Designing an antibody Fv against holo-[acyl-carrier-protein] synthase

Target sequence: MKGIGIDIIEIGRIKDAVNNYGEKFLRRVYSPTEIKYCTRQKAYRIPELAVRFAAKEAYSKAMGTGIKGFGRSNRGLEWQDIEIVNNQDGKPHLSFQGKILDNVQVSLSHSRDYAVASVYVES

Starting Fv, numbered sequentially along each chain: VH: EVKLEESGGGLVQPGGSMKLSCAASGFTFNFRYMDWVRQSPEKGLEWVAEIANIYGTIATNYAESVKGRFTISRDDSRSVVYLQMNNLKPEDTGIYYCTGDRMAYWGQGTTLTVSS VL: DIVLTQSPASLAVSLGQRATISCRASESLDALGLIELNWFQQKAGQPPKFLIYAVSNLDSGVPARFSGSGSGTDFSLIIHPVEEDDTAVYFCQQDNALPITFGGGTKLEIK

Predicted structure:
């Protein structure tokens, strides 16, 4: 399959979700590896959480699937199954169910108020 | 077919201890989330504890009313979840259900009665 | 804690008619489109059975006469047309925040 997805999100919305729902929200959306990467000195790196949220949305759009409706295999993708993994240089790569996807490119950026991600899937 | 079977309930005096077990069979191996939920006439359905295994990372969470008294654990190699309950109180009385896959699957329940 | 308040506490509905059960949350359940508001059916002498997840998605094997809707703090379970097999207590449940919480239940009877 070949596709392109893009998503933009207000960083403040991620901050509000973390404040209102705490670890329950984080564990539903992010893998343990992502949470560790986005945590520094017991504080969450909200912009990094936001770009990863946008990247998961962008990947879903590129694949033509939704990632709403969690839990069981017949309900769609689990959010944690789509991971953004950074190498030693900080370069993002996309993993699905623990496997790096060589046919997928991801780019992440954020400003003070917005996070954006683009995902390109090559057949 | 997924099946969850609880065991270990019974009658116990206040201050006592009890250990519940939940054996899972079918296509249930390595459910990420396993929860205990209890039910009583006074409180209805009440979530008790959750244990999650997400890519090898274990997380546990407890209802405030049971923190420090109850311990949830799992042995994925045997497909069993446990609930160790200490310092039991009359308000812990109820039917205890084992649930899997974020409450998509439920066992038949085991009854705990805490009474002097 | 997010409190879920169901109404009515009990409901009697004629065969073939519409049953509507409300669930109101004390706080919004919309975490960036993640709305973990679920519905369960419990028949006498049985454990709860999963019906609907994430507001409106039917669990596998649940008849199309069940539907769910809502957003924010207000949610509904609709059964139409109601059949005799639908006699049960229905619970809403939220999984957006710890602790996980349930509504008090709504008893549906077929008259």
């Amino acid at each position: 399959m070949k596709g392109i997805g893009i998503d933009i999100i207000e960083i403040g919305r991620i901050k509000d979700a973390v404040n209102n729902y705490g670890e329950k929200f984080l564990r539903r959306v992010y893998s343990p590896t992502e949470i560790k990467y986005c945590t520094r000195q017991k504080a969450y790196r909200i912009p990094e959480l936001a770009v990863r949220f946008a990247a998961k949305e962008a990947y879903s759009k590129a694949m033509g699937t939704g990632i709403k409706g969690f839990g069981r295999s017949n309900r769609g993708l689990e959010w944690q199954d789509i991971e953004i993994v950074n190498n030693q240089d900080g370069k993002p790569h996309l993993s699905f169910q623990g496997k790096i996807l060589d046919n997928v490119q991801v780019s992440l950026s954020h400003s003070r108020d917005y996070a954006v991600a683009s995902v390109y899937v090559e057949s | 077919e997924v099946k969850l079977e609880e065991s270990g309930g019974g009658l116990v005096q206040p201050g006592g201890s009890m250990k519940l077990s939940c054996a899972a069979s079918g296509f249930t191996f390595n459910f990420r989330y396993m929860d205990w939920v209890r039910q009583s006439p006074e409180k209805g359905l009440e979530w008790v504890a959750e244990i999650a295994n997400i890519y090898g990372t274990i997380a546990t969470n407890y209802a405030e009313s049971v923190k420090g008294r109850f311990t949830i654990s799992r042995d994925d190699s045997r497909s069993v979840v446990y609930l160790q309950m200490n310092n039991l109180k009359p308000e812990d009385t109820g039917i205890y259900y084992c649930t899997g896959d974020r409450m998509a699957y439920w066992g038949q329940g085991t009854t705990l009665t805490v009474s002097s | 804690d997010i409190v879920l308040t169901q109404s009515p506490a009990s409901l009697a509905v004629s065969l073939g008619q519409r049953a509507t059960i409300s669930c109101r949350a004390s706080e919004s359940l919309d975490a960036l489109g993640l709305i973990e508001l679920n519905w369960f059916q419990q028949k006498a002498g049985q454990p709860p059975k999963f019906l609907i997840y994430a507001v409106s998605n039917l669990d596998s094997g649940v008849p199309a006469r069940f539907s769910g809707s809502g957003s924010g703090t207000d949610f509904s379970l609709i059964i139409h047309p109601v059949e005799e097999d639908d006699t049960a207590v229905y619970f809403c449940q939220q999984d957006n925040a710890l602790p996980i919480t349930f509504g008090g239940g709504t008893k549906l009877e077929i008259k």

All structures and binding outcomes here are computed predictions, with no measurements behind them.

1. All told, the VH T57D candidate was predicted to bind about as well as the template (the best design so far, initially the starting Fv). This CDR-H2 position still packed against target P32 and added a salt bridge to target R27. Lost contacts, including a hydrogen bond from VH R102 to the target F70 backbone, may have offset that gain.

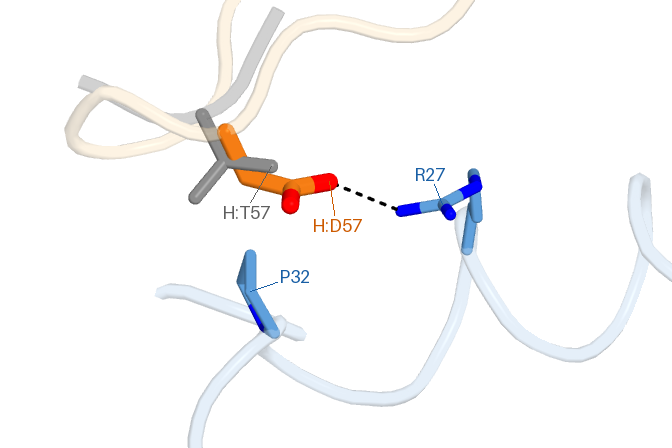
VH T57D near target R27 and P32, with the old side chain gray, the new one orange and target residues blue. Here and below, any dashes link polar atoms that lie close in one sampled model; a bond that most other predictions lack is treated as absent in the text.

2. VL D95Y left predicted binding essentially unchanged. In CDR-L3, a salt bridge to target K24 gave way to packing against the same lysine. An aromatic ring can lie along the hydrocarbon part of lysine, so the charge pair was apparently replaceable.

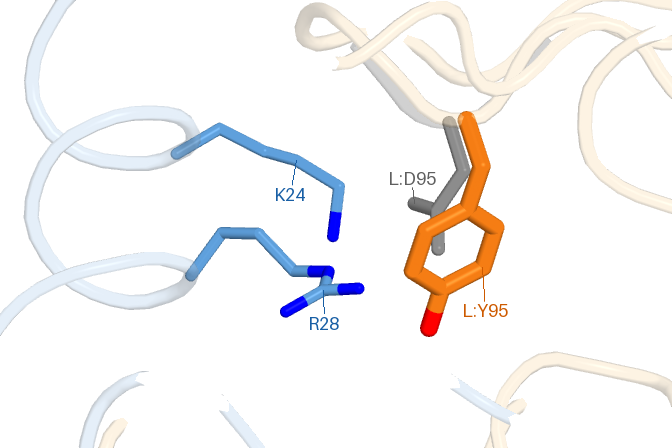
VL D95Y beside target K24 and R28.

3. The VH I54T + VH Y55F + VH A104M + VL L34D candidate was predicted to engage the target far less strongly than the template. No reliable pose emerged. In the template, VH I54 packed on target P32, VH Y55 hydrogen-bonded to target D81, and VH A104 grazed target R75. VL L34 lay against target F25, F70 and W79, where a charge would plausibly be costly, but no mutation was tested separately.

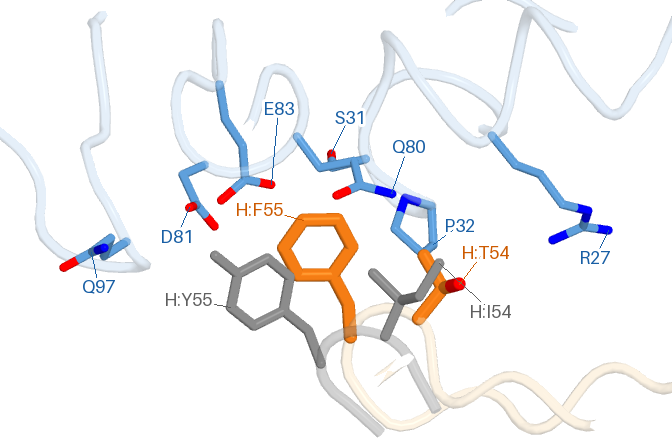
VH Y55F and I54T overlaid on the template's pose, near target R27, P32, Q80 and D81.

4. VH D101H performed on par with the template in the prediction. The CDR-H3 aspartate had packed on target R72, whereas histidine only brushed target R72 and E78. That packing seemed to contribute little.

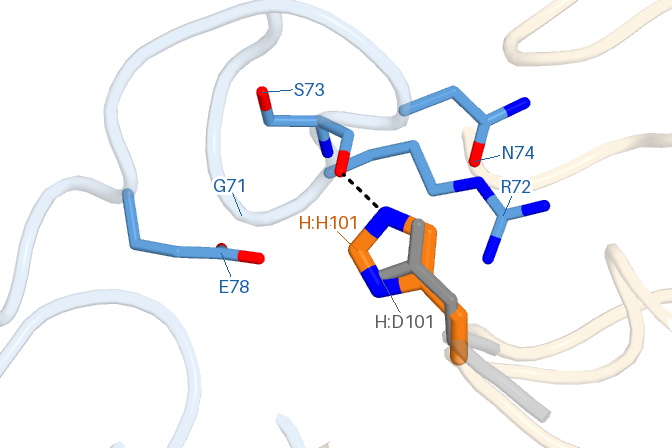
VH D101H near target R72, S73 and E78.

5. VL L98R was predicted to reduce affinity sharply. The CDR-L3 leucine had packed on target K24, while arginine gave up that contact and placed a positive charge near target R27. Repulsion from this basic patch was the likely cause.

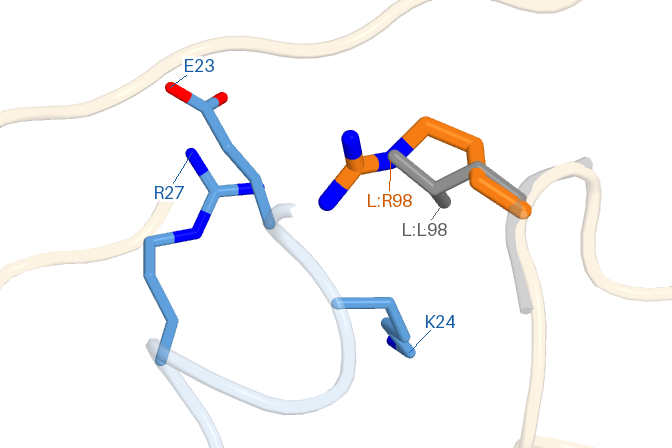
VL L98R beside target E23, K24 and R27.

6. As modelled, VL L32D was a large loss for binding. The CDR-L1 leucine had nestled among target I9, R13, I14, A17, F25 and F53. Aspartate kept only target R13, with which it formed a salt bridge. That pairing evidently could not make up for leaving a largely hydrophobic pocket unfilled.

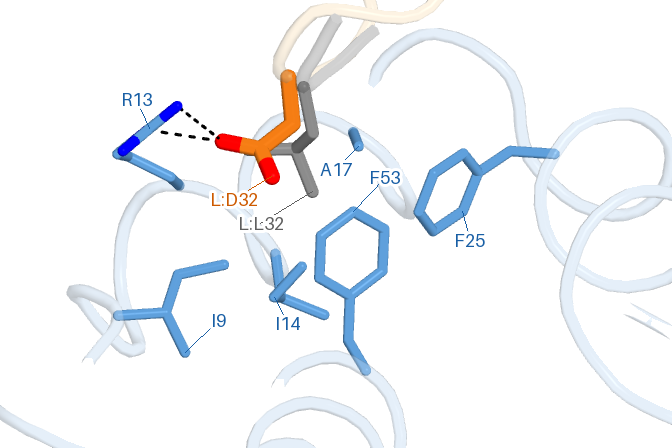
VL L32D with target I9, R13, I14, A17, F25 and F53.

7. All told, the VL N96Q candidate was predicted to bind more strongly, and it became the template. Both amides packed on target Y21 from CDR-L3. With the longer glutamine, neighboring VL A97 also reached that ring and VH N61 hydrogen-bonded to target E23, although VL L32 lost touch with target A17. The benefit may have come from a subtle reseating of the interface.

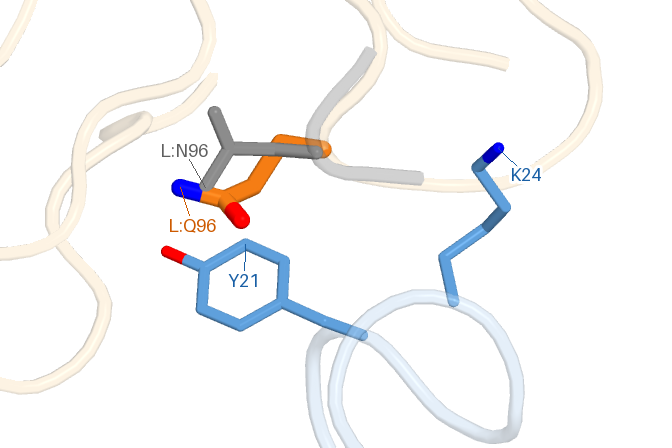
VL N96Q beside target Y21 and K24.

8. VH R102H + VL S28F + VL E36Q + VL D95N made predicted binding far worse. VH H102 lost arginine's hydrogen bond to the target F70 backbone and bonded to target R28. VL F28 kept its backbone hydrogen bond to target Y21. VL Q36 and N95 traded salt bridges to target R28 and K24, respectively, for hydrogen bonds. Removing both acids beside a basic surface may have hurt, but their effects could not be separated from the others.

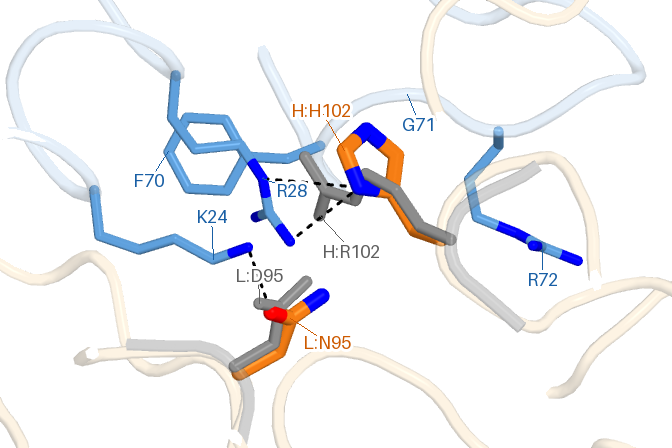
VH R102H and VL D95N near target K24, R28, F70, G71 and R72.

9. The VH R102D candidate was predicted to engage the target far more weakly than the template. The CDR-H3 arginine had sat near the like charges of target R28 and R72, yet packed on the latter and hydrogen-bonded to the target F70 backbone. Aspartate gained a salt bridge to target R28 and a backbone hydrogen bond to target R72. Arginine's reach and its ability to donate hydrogen bonds may have mattered more than the charge match.

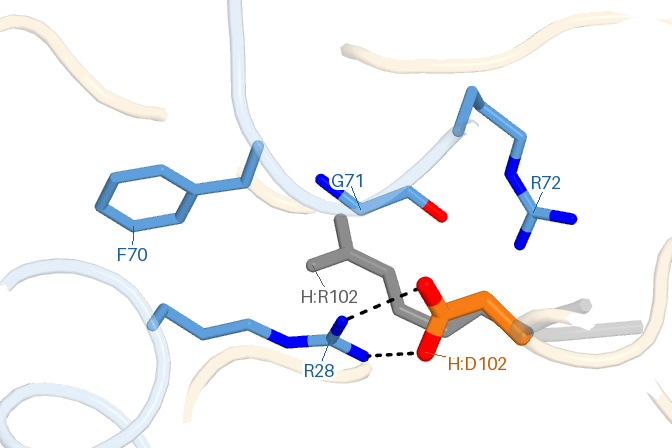
VH R102D with target R28, F70, G71 and R72.

10. VL L32N + VL L34N + VL S60Y + VL L98Y performed far worse than the template in the prediction. The complex could not be placed with confidence. VL S60 had made no steady contact, and VL L98 had packed on target E23 and K24. Both CDR-L1 leucines had rested on hydrophobic surfaces that included target F53. Making them polar was a plausible cause, consistent with candidate 6, though not isolated here.

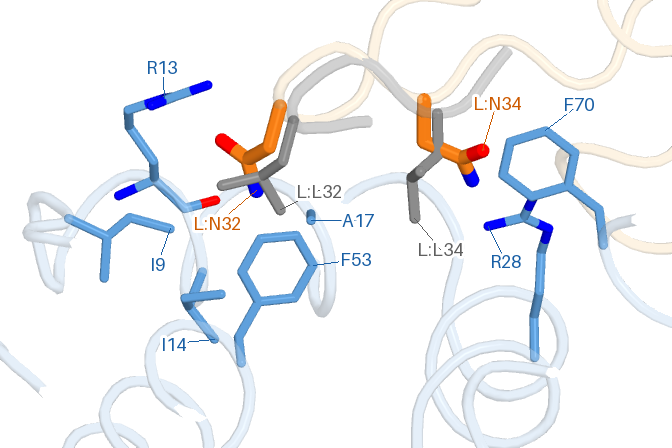
VL L32N and L34N overlaid on the template's pose, near target I9, I14, F53 and F70.

11. VH Y33W + VH Y55H + VH T57S + VL A31V was predicted to reduce affinity. VH W33 packed on target R27, which tyrosine had only grazed. VH H55 kept the hydrogen bond to target D81, and VH S57 stayed against target P32. VL V31 retained target Y21 but exchanged target F25 for A17. Hydrogen bonds from VL S28 to target Y21 and from VH N61 to target E23 disappeared, but the contacts singled out no one mutation.

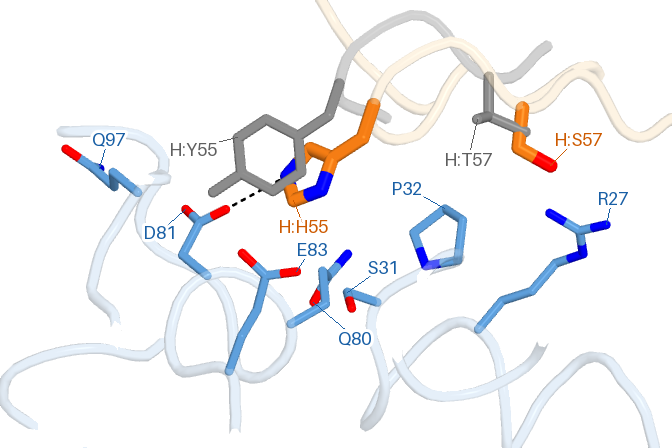
VH Y55H and T57S near target R27, P32, Q80 and D81.

12. As modelled, VH R102E was a loss for binding, though a smaller one than VH R102D. Glutamate formed a salt bridge to target R28 and packed on target G71, but lost the hydrogen bond to the target F70 backbone and approached the like charge of target E78. With either acid, pairing with target R28 appeared insufficient to replace a long, basic side chain.

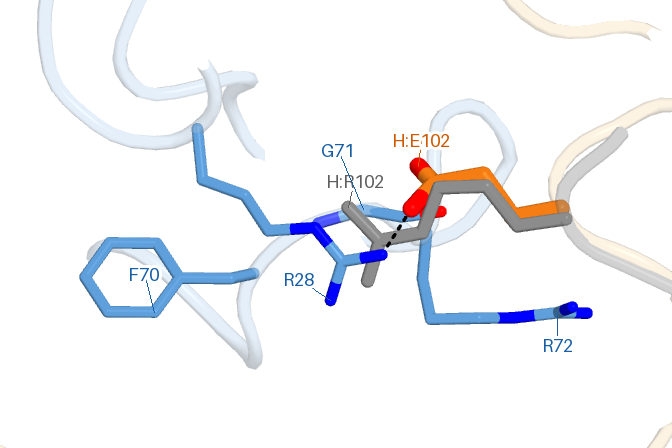
VH R102E with target R28, F70, G71 and R72.

13. All told, the VH A52D + VH T57D + VH R102K + VL L98Y candidate was predicted to bind more strongly, and it became the template. In CDR-H2, VH D52 formed a salt bridge to target R27 where alanine had made no steady contact, and VH D57 paired with the same arginine while staying against target P32. VH K102 packed on target R28, formed a salt bridge to target E78, and hydrogen-bonded to the backbone of target G71 instead of F70. VL Y98 preserved packing on target K24. Better charge matching probably helped, but no mutation could take sole credit, and VH T57D alone had been neutral in an earlier background.

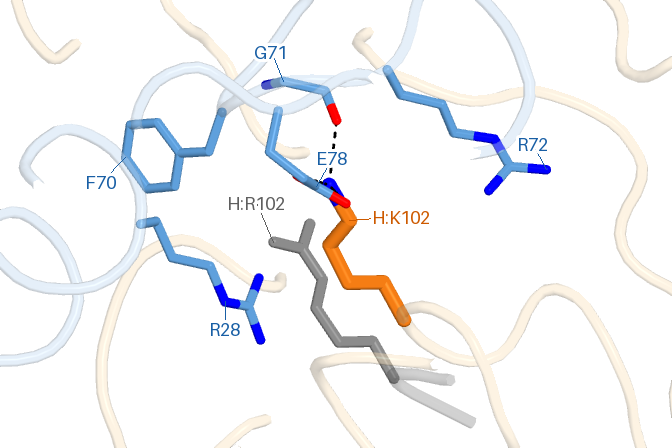
VH R102K with target R28, F70, G71, R72 and E78.

14. VH F31Y + VH Y105Q + VL S28L + VL E36Y left predicted binding about the same, and the template was kept. VH position 31 made no steady contact either way, while VH Q105 lost tyrosine's hydrogen bond to target R75. VL L28 retained the backbone hydrogen bond to target Y21, and VL position 36 went from brushing target F70 to brushing target W79. These side chains seemed peripheral in this template.

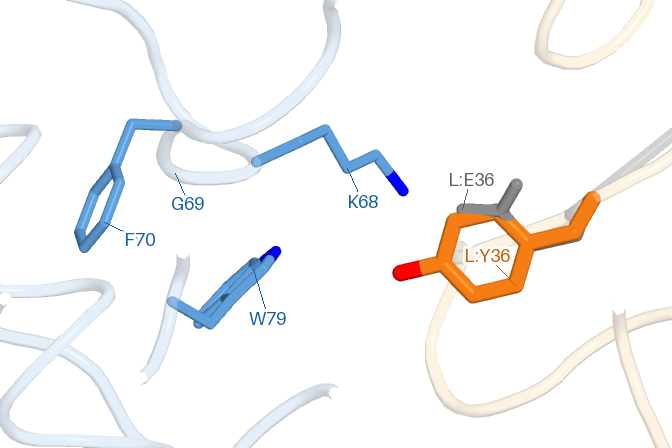
VL E36Y near target K68, G69, F70 and W79.

The best design was candidate 13, carrying VH A52D + VH T57D + VH R102K + VL N96Q + VL L98Y. Its interface was modelled with confidence, and it was predicted to bind far better than the starting Fv.

Final sequence: VH: EVKLEESGGGLVQPGGSMKLSCAASGFTFNFRYMDWVRQSPEKGLEWVAEIDNIYGDIATNYAESVKGRFTISRDDSRSVVYLQMNNLKPEDTGIYYCTGDKMAYWGQGTTLTVSS VL: DIVLTQSPASLAVSLGQRATISCRASESLDALGLIELNWFQQKAGQPPKFLIYAVSNLDSGVPARFSGSGSGTDFSLIIHPVEEDDTAVYFCQQDQAYPITFGGGTKLEIK

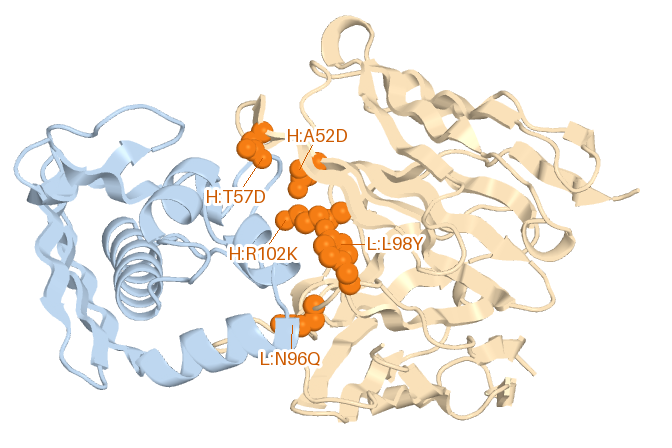
The final complex, with the target pale blue, the binder pale orange and side chains that differ from the start as orange spheres.

The predictions favor a binder that covers this target's hydrophobic patch and matches the charges around it. They favor leucine at VL 32, against target I14, F25 and F53, and, on evidence only from combined mutations, at VL 34, against target F53, F70 and W79. Glutamine at VL 96 suits target Y21, while VL 98 needs an uncharged side chain, such as leucine or tyrosine, against target K24.

On VH, the favored combination places aspartates at 52 and 57 facing target R27, with a long, basic residue at 102 that can reach the target backbone around F70 and G71. It retains VH R32, Y33 and Y55 as polar partners for target Q80 and D81. The changes to avoid are charged or polar replacements for the CDR-L1 leucines, arginine at VL 98, and acids at VH 102, even where they offer a new salt bridge.